# Side-chain changes in a minibinder against a Mycoplasmopsis felis pseudouridine synthase

An exposed β-strand edge beside a hydrophobic surface poses a double chemical problem. Its backbone amides and carbonyls need precisely aligned hydrogen-bond partners, while the neighboring nonpolar side chains need a complementary surface to shield them from water. Pseudouridine synthase from Mycoplasmopsis felis presented such a site to a 79-residue minibinder. All structures and effects on binding were computed, and none was measured.

Target sequence: MIRIDKYISSMTDYSRNDVKKLIKNKKIKVNNVFINKIININQTDQIFINEQLLVQKPKHIYLLMNKPNGYICANNDKINHTVFDLLDSYYLTYKGLHTVGRLDKDTEGLLIITNDGNFTHNVLSPNKHIHKTYYVII

Starting binder: MKAKIIPDGLDPDYSAMIVLPVTKDEALKYLEEGGEVEIRPYPDKNDPDKVIVEMTIVVDGVIKSTTRLHPLKNLKLVN

Predicted starting complex, target first:
């Protein structure tokens, strides 16, 4: 459960004060009912702001990156920029992001980034026949 | 014409040009079968310092593409 003003402000450009004003002006619906005060919500609640559905943030994300050279596949580094430095701040709000496999610093290519640890474990298991990413530039 | 995107971690549009959100199934299919990416810059008639960049990814016969107006200085043409 999370307070609706905190949730909306994390998902939009609205501040928490903006959300309070929207509630006061009957611009926010939760499950087809206008709310008149701040409430707590869960992941199954449908939220509309100004009649537009606020899309729920998925628990897991999967990102396909065209990795440039010059970036390493590490979470952080004191010397080198990492592939995570190339992600929009929106994606960085997901905890547990990691690369599926690694590309060397000076290698270009397609790279998967996700926070789904089970997915990564299954793909990189020694007993699986999942092949490496292929790259073609035409 | 082909081009490489010059890395610029300070450009707010750079992430949108090199990162494509996909589904779990799409990610699996890409890892199992591979995929292709093509970057095609087109000159913008209204701004000679910018190009329209098309990034196309083909996974299991499904084409995903994005287009963005991108500063020409961040592209390196490849012959």
């Amino acid at each position: 459960m999370i307070r609706i003003d905190k949730y909306i402000s994390s998902m939009t450009d609205y501040s928490r004060n903006d959300v309070k004003k929207l509630i006061k002006n009957k611009k926010i619906k939760v499950n087809n009912v206008f709310i008149n005060k701040i409430i707590n919500i869960n992941q199954t609640d449908q939220i509309f702001i100004n009649e537009q559905l606020l899309v729920q943030k998925p628990k897991h994300i999967y990102l396909l990156m065209n990795k440039p050279n010059g970036y390493i596949c590490a979470n952080n580094d004191k010397i080198n920029h990492t592939v995570f430095d190339l992600l929009d701040s929106y994606y960085l709000t997901y905890k547990g992001l990691h690369t599926v496999g690694r590309l060397d610093k000076d290698t270009e290519g397609l790279l998967i980034i996700t926070n789904d640890g089970n997915f990564t474990h299954n793909v990189l298991s020694p007993n699986k026949h999942i092949h490496k990413t292929y790259y073609v530039i035409i | 014409m082909k081009a490489k995107i010059i890395p610029d971690g300070l450009d707010p549009d750079y992430s949108a040009m090199i990162v494509l959100p996909v589904t779990k199934d799409e990610a699996l299919k890409y890892l199992e079968e591979g995929g292709e990416v093509e970057i095609r810059p087109y000159p913008d008639k209204n701004d000679p310092d910018k190009v329209i960049v098309e990034m196309t990814i083909v996974v299991d016969g499904v084409i995903k593409s994005t287009t963005r107006l991108h500063p020409l200085k961040n592209l390196k043409l490849v012959n």

In the starting model, binder I18, L20 and V22, in and just after strand 2, formed backbone hydrogen bonds with target N66, L64 and Y62. The binder's helix 1 lay against target L110, I112, F119 and V123. Each variant was built on the best design so far, the incumbent, and compared with it. Below, target residues are labeled as such, and all others belong to the binder.

## The paired strand and the loop before it

The first variant carried S15→H/E36→R. S15, in the loop before strand 2, had hydrogen-bonded to the backbone of target L86 and D88, whereas E36 in strand 3 had no stable partner on the target. Predicted binding with this pair worsened sharply, and the starting design was retained. The variant could not be placed reliably on the target. A bulky imidazole may have been unable to reproduce the hydrogen bonds of serine's small hydroxyl, although the charge reversal at position 36 could also have contributed.

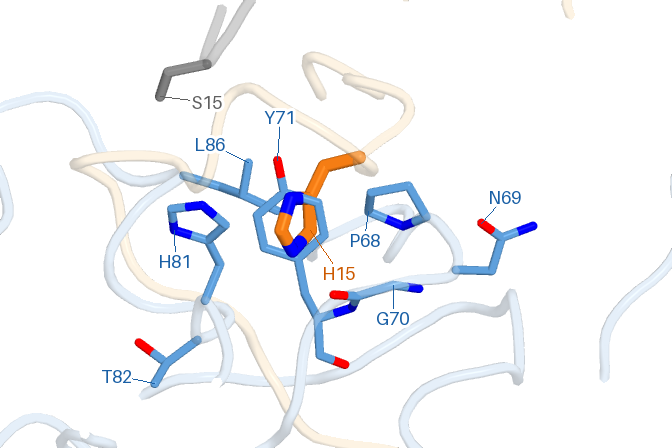
S15→H is overlaid on the earlier pose, with the old side chain in gray, the new one in orange and target residues, including N69, Y71 and L86, in blue. Each close-up shows one of several predicted models, with close polar atoms joined by dashes; the text follows the consensus of the predictions, so the two can differ.

I5→L/P41→Q altered positions in strands 1 and 3, neither in persistent contact with the target. When these mutations were introduced, the computed verdict for binding was improvement, and both were carried forward. The new side chains also stayed off the target, but contacts changed elsewhere. The A16 backbone hydrogen-bonded to target N66, M17 met target P68, and M55 met target N66, while K4 lost its salt bridge to target E108 and P7 left target Y71. The benefit was probably indirect, perhaps a resettling of the binder's sheet, and could not be assigned to either mutation.

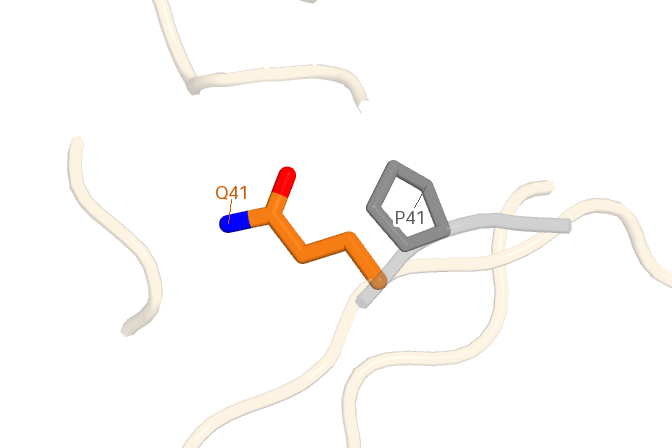
P41→Q is shown with no target residue near enough to draw.

The next variant was L20→Y/E32→P/E38→L. L20 had paired through its backbone with target L64, E32 in helix 1 had grazed target I130, and E38 in strand 3 had made no lasting contact. In the model, these mutations appeared to leave the binder far worse at binding the target, and they were dropped. No dependable bound arrangement emerged. Proline lacks the amide hydrogen used in helical bonding, and tyrosine could have crowded the strand pairing, but neither explanation was tested separately.

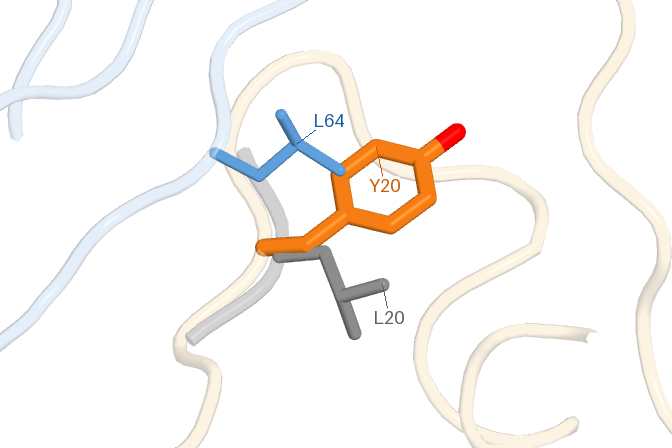
L20→Y is shown beside target L64.

D11→Y replaced a loop aspartate that had only brushed target Y71. The predicted call was better binding, and the variant became the incumbent. Y11 itself found no regular partner on the target. However, S15 now hydrogen-bonded to target E108 and the backbone of target N69, and M17 reached target M65, although V19 lost target L87. Exchanging a carboxylate for an aromatic ring may have favored a loop conformation that presented these neighbors more effectively.

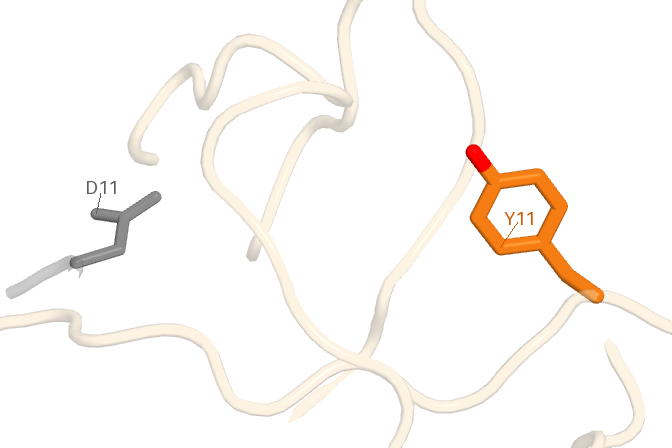
D11→Y is shown with the old binder superimposed on the new pose and no target residue within drawing range.

M17→N put a short polar amide in place of a loop methionine that had rested against target M65, P68 and L86. The mutation pushed predicted binding steeply downward and was not kept. N17 held no consistent contact, and the binder shifted. The hydrogen bonds from S15 and A16 to target N69, E108 and N66 disappeared, while P7, Y14 and S15 settled against target Y71, L86 and D88, respectively. In this background, methionine's nonpolar packing seemed to help hold the loop in place.

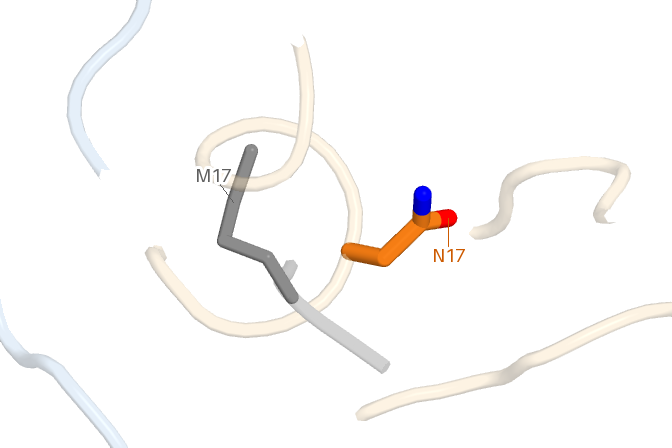
M17→N is shown with the old binder laid over the new pose and no target residue close enough to appear.

## Helix 1 and the hydrophobic face

V22→L/L31→A changed the loop valine that had both paired with and leaned on target Y62, along with a helix leucine nestled among target I112, F119 and V123. Modelled binding with these mutations worsened greatly, so the incumbent stood. L22 kept the backbone bond but packed against target L64, and A31 reached only target V123. The binder moved, again losing the S15 and A16 hydrogen bonds. An underfilled hydrophobic patch around position 31 was a plausible cause, though the change at position 22 could not be excluded.

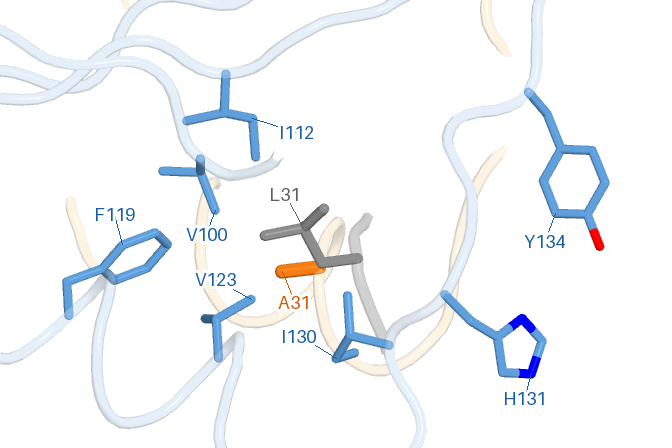
L31→A is shown among target residues including V100, I112, F119 and V123.

M17→N/Y30→L/K45→P combined the same asparagine with changes in helix 1 and a later loop. M17 had contacted target M65, P68 and L86, Y30 had lain against target L110, and K45 had no sustained contact. With all three introduced, the predicted verdict was improvement, and this variant became the incumbent. N17 now packed against target P68 and L86, L30 lightly touched target L64, and P45 remained unengaged. V19 regained target L87 and V37 gained target L64, while binder R68 lost a salt bridge to target D88. Because M17→N alone had been strongly unfavorable, one or both companions probably changed the binder's seating enough to accommodate it.

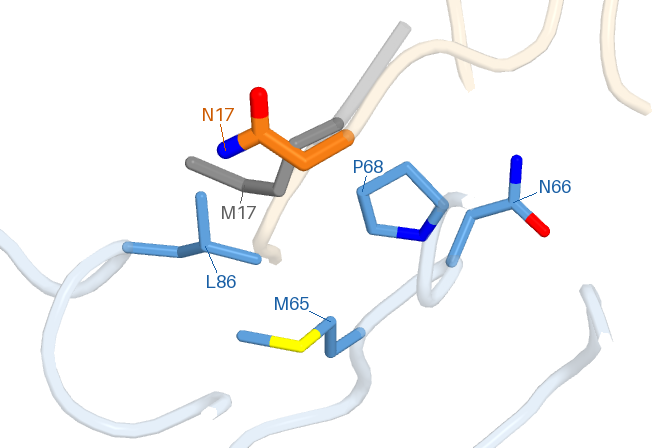
M17→N is shown with target M65, N66, P68 and L86.

In V22→W/V37→S/M55→F, all the replaced residues had touched the target: V22 at target Y62, V37 in strand 3 at target L64 and L110, and M55 in strand 4 at target L64. In the model, the combination appeared to leave the binder much poorer at binding, and it was discarded. The variant had no well-defined position on the target. The large aromatic rings may have overfilled the space near target Y62 and L64, while serine would have removed nonpolar surface there.

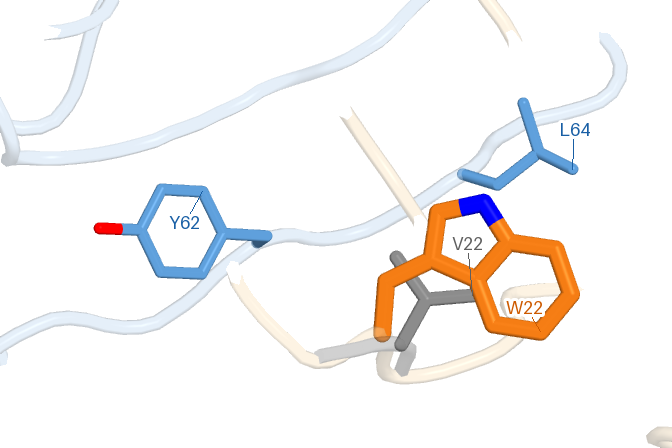
V22→W is shown next to target Y62 and L64.

## The rim of the interface

D13→F/E54→K replaced acidic residues in a loop and in strand 4, neither of which had engaged the target consistently. The computed call was no appreciable difference, and the incumbent was retained. Neither new side chain formed a stable contact, which probably explained why such large chemical changes mattered so little.

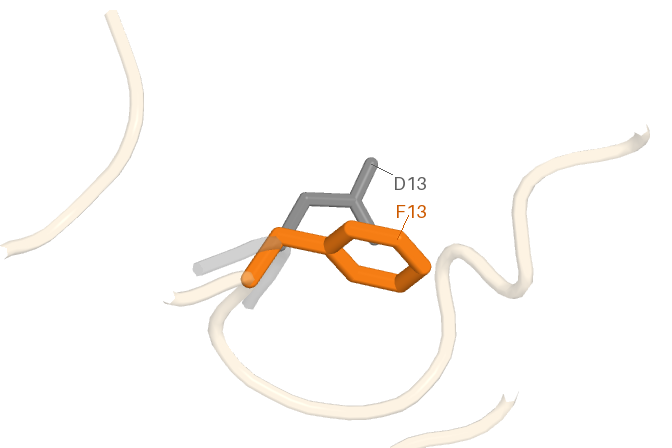
D13→F, from the paired variant, is shown with no target residue near enough to include.

D13→F was then made alone, at the same unengaged loop position. It moved predicted binding essentially nowhere and was not adopted. F13 again lacked a lasting contact. This suggested that the paired variant had not concealed opposing effects, and that E54→K was also close to neutral.

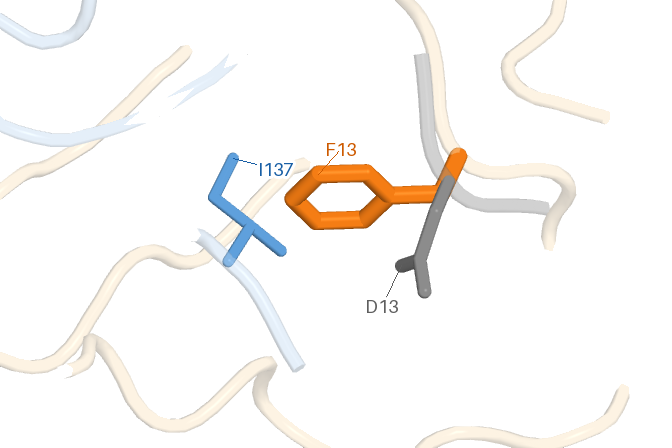
D13→F alone is shown with target I137.

L28→A shortened a helix 1 side chain that had rested on target F119. Predicted binding with this mutation held about level, and the incumbent was unchanged. A28 still contacted the same ring, so the helix apparently lay close enough for a methyl group to suffice.

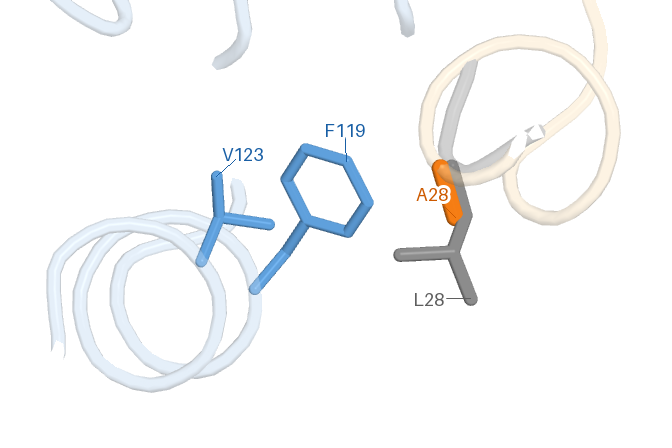
L28→A is shown with target F119 and V123.

## Packing around the target's sheet

L20→A trimmed the strand 2 residue whose backbone had paired with target L64. Once it was introduced, the modelled verdict for binding was severe impairment, and leucine was kept. The backbone hydrogen bond survived, but the binder shifted: V22 met target L64, A27 left target F119, and S15 lost its bonds to target N69 and E108. Direct contacts did not explain so large an effect. The leucine side chain may have supported the local packing that set the binder's orientation.

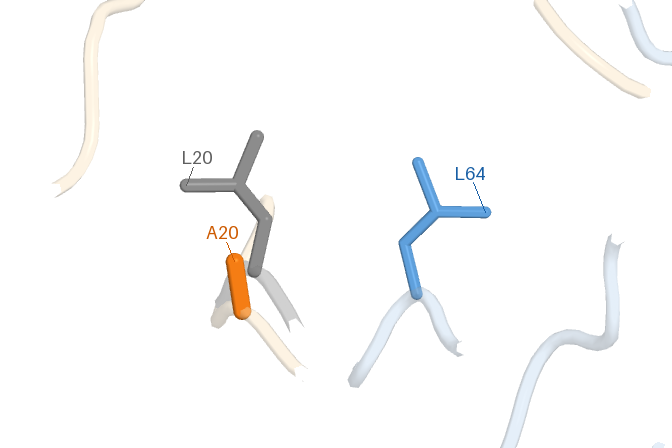
L20→A is shown alongside target L64.

A3→M/L5→M/L31→V joined changes in strand 1 to one in helix 1. A3 had grazed target L110, L5 had no regular contact, and L31 had sat among target V100, I112, F119 and V123. In the model, these mutations appeared to weaken binding greatly, and none was retained. M3 lay against target N66, which M5 just reached, and V31 kept only target V123. The displaced binder also lost the S15 hydrogen bonds and the contact between N17 and target P68. As with alanine earlier, a shorter residue at position 31 seemed unable to span the patch, although neither variant isolated that change.

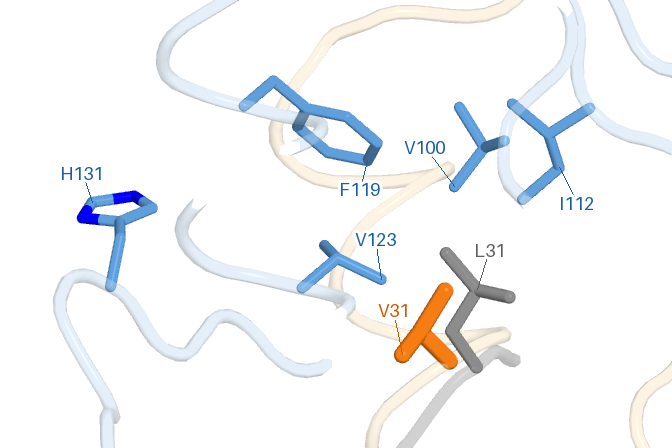
L31→V is shown with target V100, I112, F119, V123 and H131.

M1→I/K2→L/V22→I altered the start of strand 1 and the loop after strand 2. M1 had lain across target L110, L111 and I112, K2 had skimmed target Y134, and V22 had paired with target Y62. The predicted call was far worse binding, and the incumbent stood. No trustworthy complex was obtained. β-Branched isoleucine might have fitted poorly where flexible methionine had lain, or the extra bulk at position 22 might have disturbed the pairing.

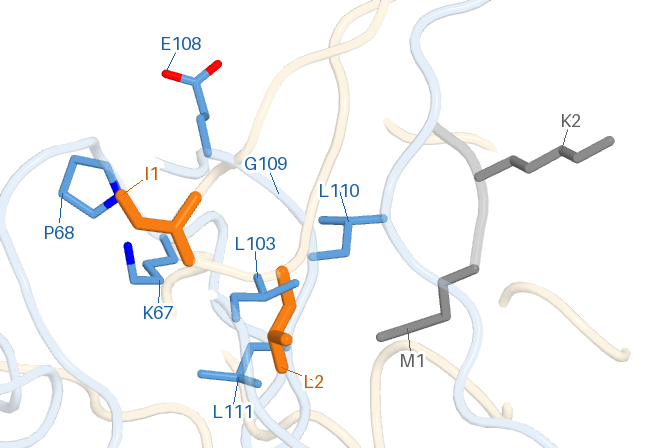
M1→I and K2→L are overlaid on the earlier pose, near target residues including E108, L110 and L111.

M1→F/N17→Q/L30→A again replaced the methionine lying on target L110, L111 and I112. N17 had contacted target P68 and L86, and L30 had made marginal contact with target L64. The combination drove predicted binding far downward and was rejected. The binder's placement was too uncertain to reveal new contacts. A rigid ring at position 1 may have suited the target's sheet poorly, but the longer amide and smaller helix residue were also possible causes.

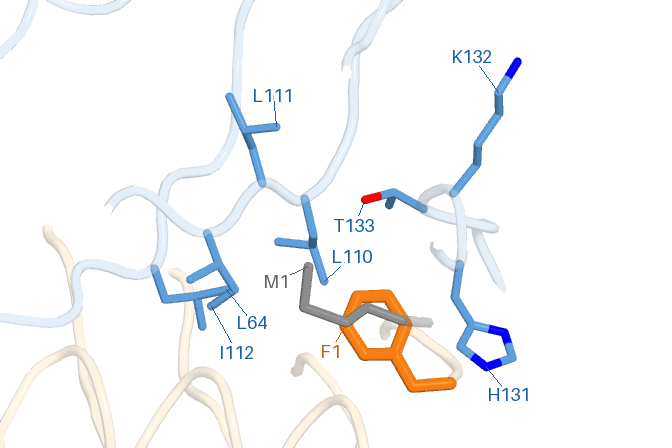
M1→F is superimposed on the earlier pose, with target residues including L64, L110, L111 and I112.

P7→E/I57→A changed a loop proline without a stable target contact and a strand 4 isoleucine that had just reached target L64. Computed binding with this pair worsened, though not drastically, and it was not carried forward. E7 remained unengaged and A57 still grazed target L64, yet the binder moved. A16, V19 and L20 gained packing with target P68, Y91 and L64, respectively, while M1 left target L110 and S15 lost its hydrogen bonds. A more flexible loop or looser binder core could have caused the rearrangement.

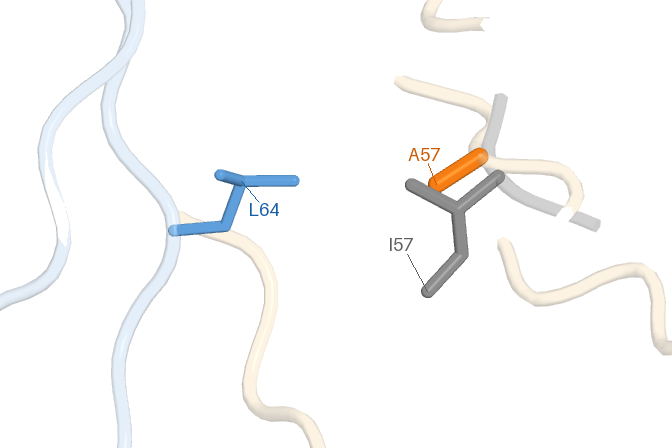
I57→A is shown near target L64.

S15→N/A27→K replaced the serine bonded to target N69 and E108, together with a helix alanine tucked against target Y62, I112 and F119. With these mutations introduced, the predicted verdict was a large impairment, and the incumbent was kept. The model gave no convincing bound position. A long, charged lysine would probably have been hard to bury in alanine's nonpolar niche, and asparagine may also have disrupted the loop's hydrogen bonds.

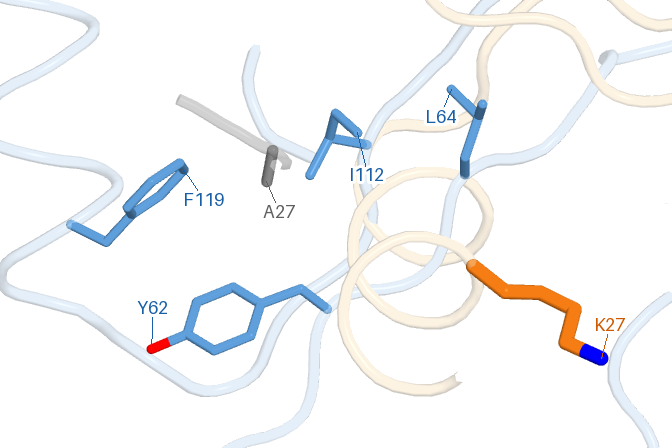
A27→K is laid over the earlier pose, with target Y62, L64, I112 and F119.

## The assembled interface

The best design overall carried I5→L/D11→Y/M17→N/Y30→L/P41→Q/K45→P. It was predicted to bind far better than the starting design, and its interface was modelled with confidence.

Final binder: MKAKLIPDGLYPDYSANIVLPVTKDEALKLLEEGGEVEIRQYPDPNDPDKVIVEMTIVVDGVIKSTTRLHPLKNLKLVN

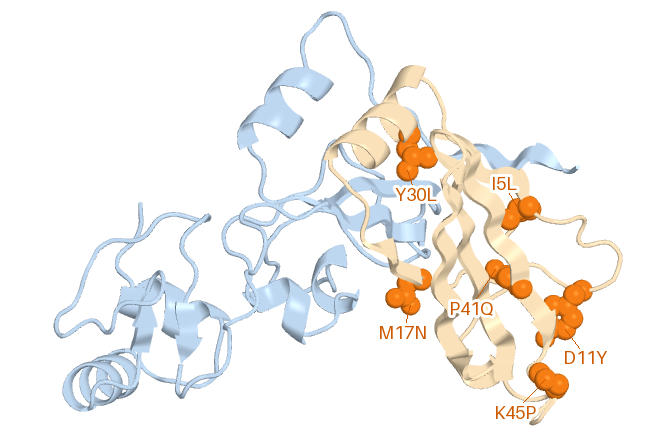
The whole final complex is shown with the target in pale blue, the binder in pale orange and the side chains that differ from the start as orange spheres.

The predictions favored a binder that extended the target's sheet, with I18, L20 and V22 pairing to target N66, L64 and Y62, and V19 covering target L63, M65 and L87. Leucine was strongly preferred to alanine at position 20, even though both made the backbone bond. In the preceding loop, a small hydroxyl-bearing residue at position 15 linked target N69 and E108, and those bonds were lost whenever the binder shifted to a less favorable pose. Position 17 accepted methionine, but asparagine only alongside Y30→L/K45→P. Gains mostly involved residues with little direct contact, which suggested that the seating of the existing interface mattered.

On the hydrophobic face, the predictions favored nonpolar side chains matched to the available space: flexible methionine at position 1, small alanine at 27, a full-length leucine at 31, and V37 and M55 over target L64. Position 28 tolerated either leucine or alanine, and K24 and E32 formed flanking salt bridges to target D116 and K128. The changes to avoid, inferred only from combined mutations, were larger residues at positions 15 and 22, a branched or aromatic residue at 1, a long charged one at 27, a shorter one at 31, and proline in helix 1.